Scientist: Which surface does this nanobody cover on the stress response translation initiation inhibitor YciH, from Candidatus Thermoplasmatota?

The target is: MFIKIYVDVRRYGKKVTIIDGFDPKLVDLEEIAKMLKKKVAAGGTVKNGRIEIQGDHREKIAKILEDMGYTVEVL

The starting nanobody is: EVQLVESGGGQVETGGSLRLSCQASGSNARIYGLAWFRQRPGKEREFVATINVIKDTTTYGSSVKGRFTISRDNAKSTVYLQMNSLKPEDTAVYYCYAVSDRGESWGQGTQVTVSS

A model of the two together, with the target as the first chain:
């Protein structure tokens, strides 16, 4: 499983960290999102098979997922 | 790393049933997803079934839907695949798969052979 992390800039310049690559058929995305929101102390949601975390947390989330054993690419 | 051990494979006649088991061992890992895959002779590994570990909702591959049932036993840390109405086309190595806070893990597989 290959995870990609990037930032999407929304209205008013607001940044959202996108985590893509977890297959929603195989993985409970809401549970992963819950864990990530707790670890970075930010809001977030699951949308279109991707996890969205408010703010720019690419570096921290990449480290969290890499420490769990996933292969991660920060874009 | 979660260790997954499959069991329950074997040889069965067309129309028969088998129950596969997969036990997670040696880990207190938090599981985010559980599934069964299979690899038929000369084919790529393919999705069979998954169960949502929180909601207990299930999803099946089209070729097995209505015949196979995935379930789990939280007390035994075990996931099952009940295979009914077996066909020769179900002959494959069946793999247990988990996604956890220790990455993704695969079992070593168990052979299922369905004879005519």
């Amino acid at each position: 499983m290959f995870i990609k992390i990037y930032v999407d800039v929304r209205r008013y310049g607001k940044k959202v960290t996108i985590i893509d690559g977890f297959d929603p058929k195989l993985v409970d995305l809401e549970e992963i999102a819950k864990m990530l929101k707790k670890k970075v102390a930010a809001g977030g949601t699951v949308k279109n098979g991707r996890i969205e975390i408010q703010g720019d947390h690419r570096e921290k989330i990449a480290k969290i997922l890499e420490d769990m054993g996933y292969t991660v690419e920060v874009l | 790393e979660v260790q997954l051990v499959e069991s329950g494979g074997g040889q069965v006649e067309t129309g028969g049933s088998l129950r596969l088991s997969c036990q997670a061992s040696g880990s207190n890992a938090r599981i985010y997803g559980l599934a069964w895959f299979r690899q038929r002779p000369g084919k790529e590994r393919e999705f069979v079934a998954t169960i949502n570990v929180i909601k207990d909702t299930t999803t099946y591959g089209s070729s097995v839907k209505g015949r196979f049932t995935i379930s789990r036993d939280n007390a035994k840390s075990t996931v099952y695949l009940q295979m009914n109405s077996l066909k020769p086309e179900d002959t494959a190595v069946y793999y247990c798969y988990a996604v956890s806070d220790r990455g993704e893990s695969w079992g070593q597989g168990t052979q299922v052979t369905v004879s005519s």

Colleague: It covers a patch of loops and helices, including target M1, K25 through D28, E31, I32, M68 and Y70. Numbering runs sequentially along each chain, without an antibody scheme. All structures and binding effects here are computed, not measured.

Scientist: Taking the start as our working design, does L34->Q/I54->L leave binding intact?

Colleague: No, it impairs predicted binding. Binder L34 in CDR1 grazes target L26, while I54 in CDR2 rests against target E31. The variant has no reliable pose, and neither substitution can be blamed alone.

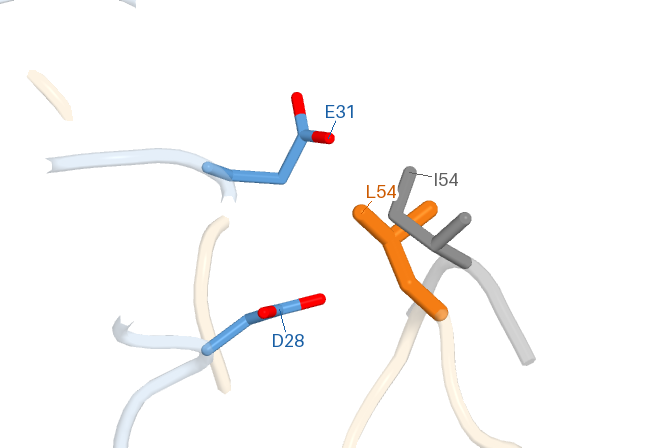
I54->L near target D28 and E31, with the old side chain gray, the new one orange and target residues blue. Here and below, any dashes link polar atoms that lie close in one sampled model; the discussion ignores those that don't recur across predictions.

Scientist: Gain, loss or no change from Y32->R?

Colleague: A large predicted loss. Y32 in CDR1 lies against target E31 and I32 and shares a backbone hydrogen bond with D28. Arginine yields no dependable pose, perhaps because a flexible, charged chain cannot replace the ring's packing.

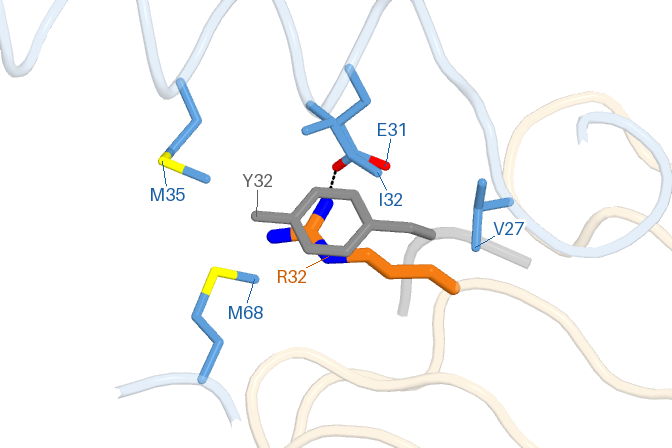
Y32->R among target V27, E31, I32, M35 and M68.

Scientist: Is D101->F affinity-enhancing, affinity-reducing or neutral?

Colleague: Strongly affinity-reducing, as modelled. D101 in CDR3 only brushes target M68. Phenylalanine might seem a good partner for methionine, but the variant cannot be placed with confidence, and that faint contact doesn't explain why.

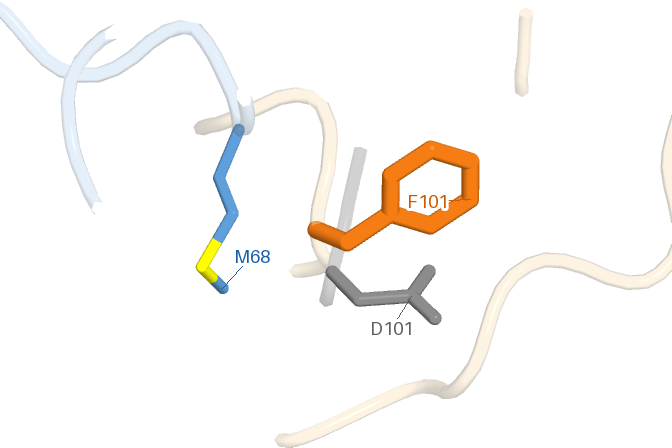
D101->F beside target M68.

Scientist: Does G33->Y/G103->R cost us anything in binding?

Colleague: Yes, predicted binding falls sharply, leaving the pose uncertain. G33 in CDR1 skims target L26 and V27, and G103 in CDR3 hydrogen-bonds to target M68, backbone to backbone. Either site may lack room for a large side chain.

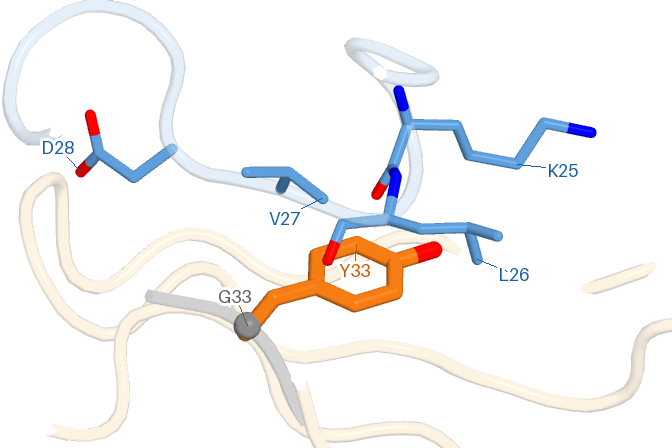
G33->Y laid onto the earlier pose, near target K25 through D28.

Scientist: Suppose I claim I54->R/G103->D binds better than the working design. Agree or disagree?

Colleague: Disagree; it is predicted to bind far worse. Arginine could in principle pair with target E31, which binder I54 touches, but no credible pose emerges. The glycine facing target M68 is also replaced, so the effects are entangled.

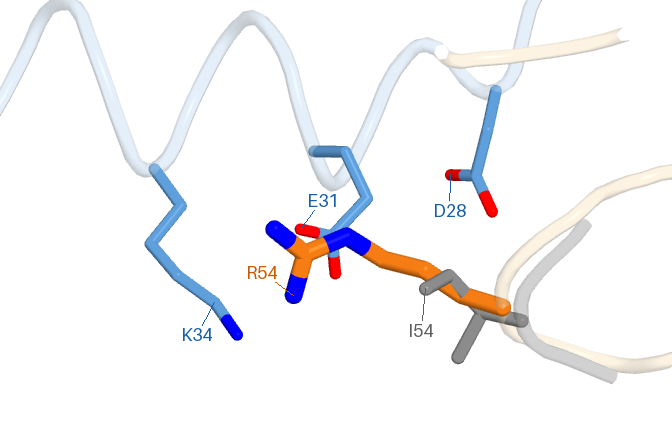
I54->R laid onto the earlier pose, near target D28, E31 and K34.

Scientist: Does G103->N alone leave binding intact?

Colleague: No, it severely impairs computed binding, with no reliable pose. This round isolates the glycine. Its backbone bond to target M68 probably needs a close approach or a conformation that side chains hinder, which also fits the arginine and aspartate variants.

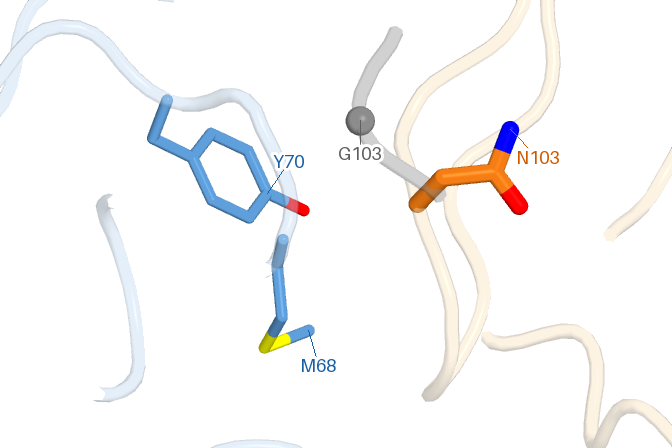
G103->N beside target M68 and Y70.

Scientist: Gain, loss or no change from I54->V?

Colleague: A predicted gain, so this becomes the working design. Valine still sits against target E31, and binder G103 adds a backbone hydrogen bond to target Y70. The smaller branched side chain may let the nanobody settle more comfortably.

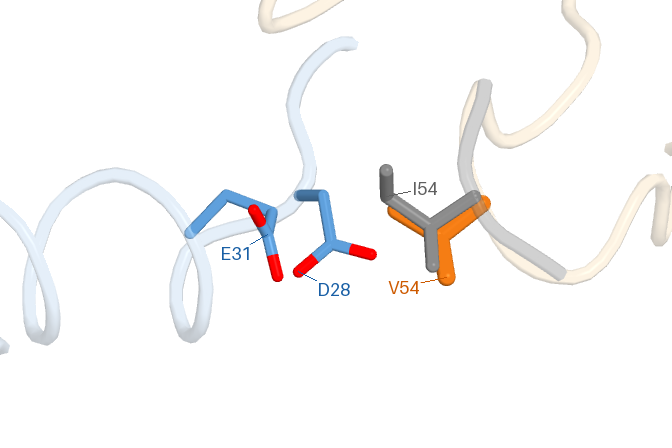
I54->V beside target D28 and E31.

Scientist: How would you classify E104->A: enhancing, reducing or neutral?

Colleague: It reduces predicted affinity. E104 in CDR3 lies along target M1 and hydrogen-bonds to its backbone. Alanine does neither, merely grazing target Y70, and binder G103 loses its bond to Y70. The glutamate appears to secure this end of the loop.

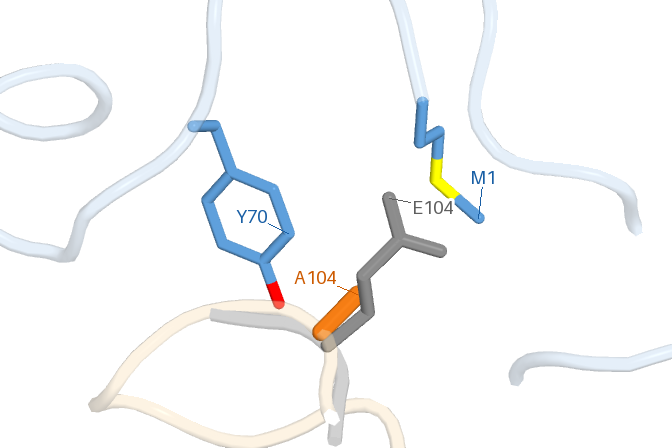
E104->A near target M1 and Y70.

Scientist: Does Y97->L cost us any binding?

Colleague: Yes, a great deal in the prediction. Y97 in CDR3 presses against target L26, which leucine hardly reaches. Binder Y32 picks up target M68 and binder V99 picks up target M1, but G103 loses its bond to target Y70. A ring seems to fill this space better.

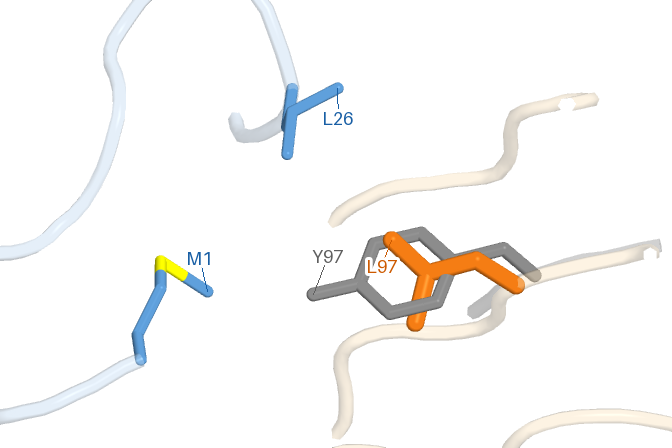
Y97->L near target M1 and L26.

Scientist: My claim is that T57->S beats the working design. Do you agree?

Colleague: Agreed, it is predicted to bind better, and it is carried forward with I54->V. Neither threonine nor serine at this CDR2 position keeps a steady contact with the target, so the contacts don't explain the gain.

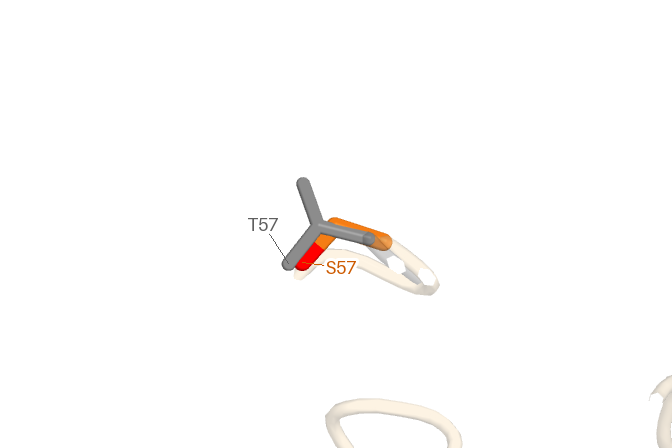
T57->S, with no target residue close enough to draw.

Scientist: Does binding survive E104->L intact?

Colleague: No, modelled binding drops steeply. Leucine gives up target M1, leans on Y70 and takes over the backbone bond to M68 from binder G103. Binder V99 and S100 lose their hold on target Y70, although Y32 and T50 gain contacts with target M35 and K25, respectively. The hydrophobic substitution apparently shifts CDR3 out of place.

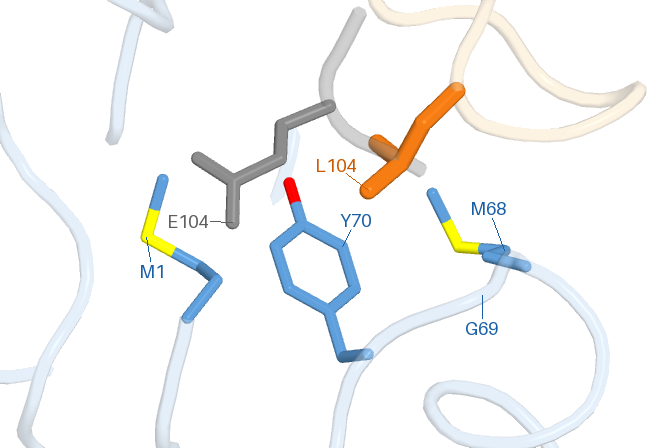
E104->L among target M1, M68, G69 and Y70.

Scientist: Gain, loss or no change from V99->W?

Colleague: A large computed loss. V99 in CDR3 nestles against target V27 and Y70. Tryptophan gives no trustworthy pose, probably because it is too bulky for that hydrophobic spot.

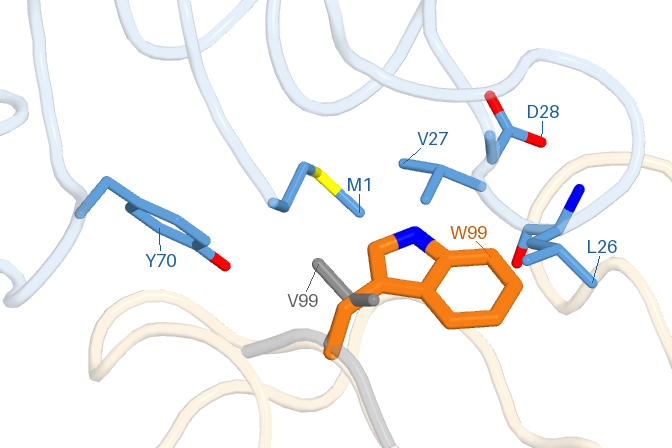
V99->W laid onto the earlier pose, near target M1, L26, V27, D28 and Y70.

Scientist: Would you call R30->G/Y97->R affinity-enhancing, affinity-reducing or neutral?

Colleague: Heavily affinity-reducing in the prediction, with the pose unresolved. R30 in CDR1 forms a salt bridge with target E31 in the starting design, and binder Y97 now lightly touches target M1 and L26. Glycine may loosen CDR1, or a charge may sit poorly beside those nonpolar side chains; this round cannot say which.

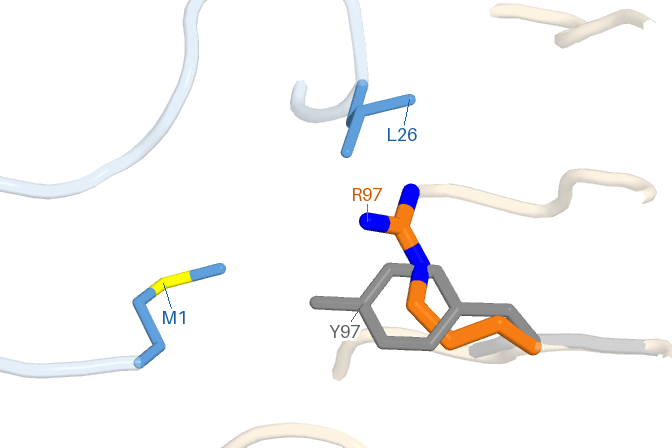
Y97->R laid onto the earlier pose, near target M1 and L26.

Scientist: Is there any cost to binding from T50->Y?

Colleague: Yes, a large predicted one. T50 in CDR2 rests on target K25. Tyrosine also reaches L26 and V27 and hydrogen-bonds to the D28 backbone. However, binder F47 and T59 lose target K25, and G103 loses its bond to target Y70. The ring seems to win its contacts by displacing others.

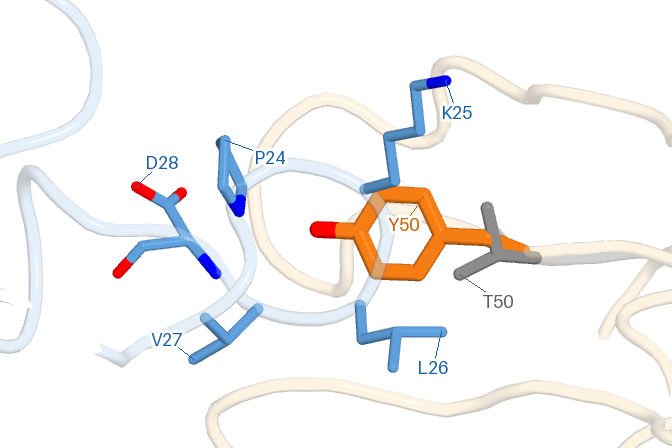
T50->Y beside target P24 through D28.

Scientist: Say I claim Y97->F/R102->Y is a better binder than the working design. Agree or disagree?

Colleague: Agree, predicted binding improves, and both CDR3 substitutions are kept. F97 retains a ring that grazes target L26, while Y102 skims target M68 as the arginine does. Binder V99 gains packing against target M1, and D101 against target M68, though G103 loses its bond to target Y70. Snugger loop packing may be the reason, but neither substitution earns the credit alone.

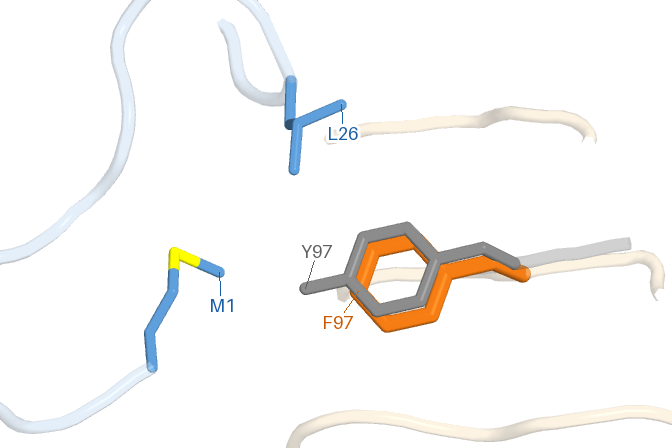
Y97->F near target M1 and L26.

Scientist: Does R30->S/E104->D leave binding intact?

Colleague: No, it weakens expected binding. Binder R30 by now only brushes target M35, and serine makes no lasting contact. D104 keeps the hydrogen bond to target M1 but stops packing there, instead touching and hydrogen-bonding to Y70. Binder V99 and S100 lose target Y70 and D101 loses target M68, while F97 closes on target L26. The shorter acid may distort CDR3, although its effect isn't isolated.

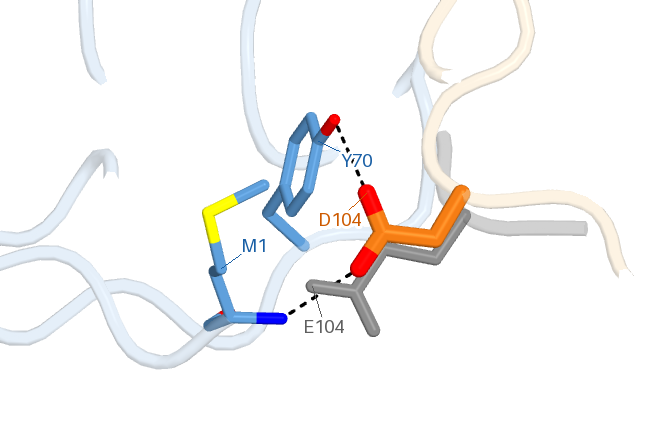
E104->D near target M1 and Y70.

Scientist: Which design comes out best overall?

Colleague: The one carrying I54->V/T57->S/Y97->F/R102->Y. It is predicted to bind far better than the start, with a confidently modelled interface.

Its sequence is: EVQLVESGGGQVETGGSLRLSCQASGSNARIYGLAWFRQRPGKEREFVATINVVKDSTTYGSSVKGRFTISRDNAKSTVYLQMNSLKPEDTAVYYCFAVSDYGESWGQGTQVTVSS

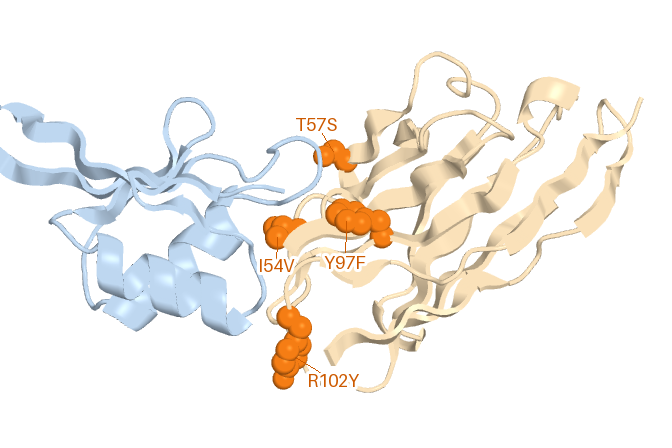
The final complex, with the target pale blue, the binder pale orange and side chains that differ from the start as orange spheres.

Scientist: So what does this target want from a binder?

Colleague: The predictions favor aromatic packing and a close backbone fit. Binder Y32 covers target E31 and I32, and framework F37 and F47 cover target L26. In CDR2, compact T50 and T59 meet target K25, N52 hydrogen-bonds to target D28, and a small valine at 54 rests against D28 and E31.

In CDR3, they favor an aromatic ring at 97 and valine at 99, the latter against target M1, V27 and Y70. The backbones of binder S100 and G103 bond to target Y70 and M68, respectively, with D101 also against M68. Glutamate at 104 has the reach and polarity to both pack against target M1 and bond to its backbone.

They disfavor large rings at binder positions 50, 99 and 101, arginine at 32, and replacing G103 or E104. Extra contacts from one side chain tend to be a poor trade when other binder residues lose their grip on target K25 or Y70.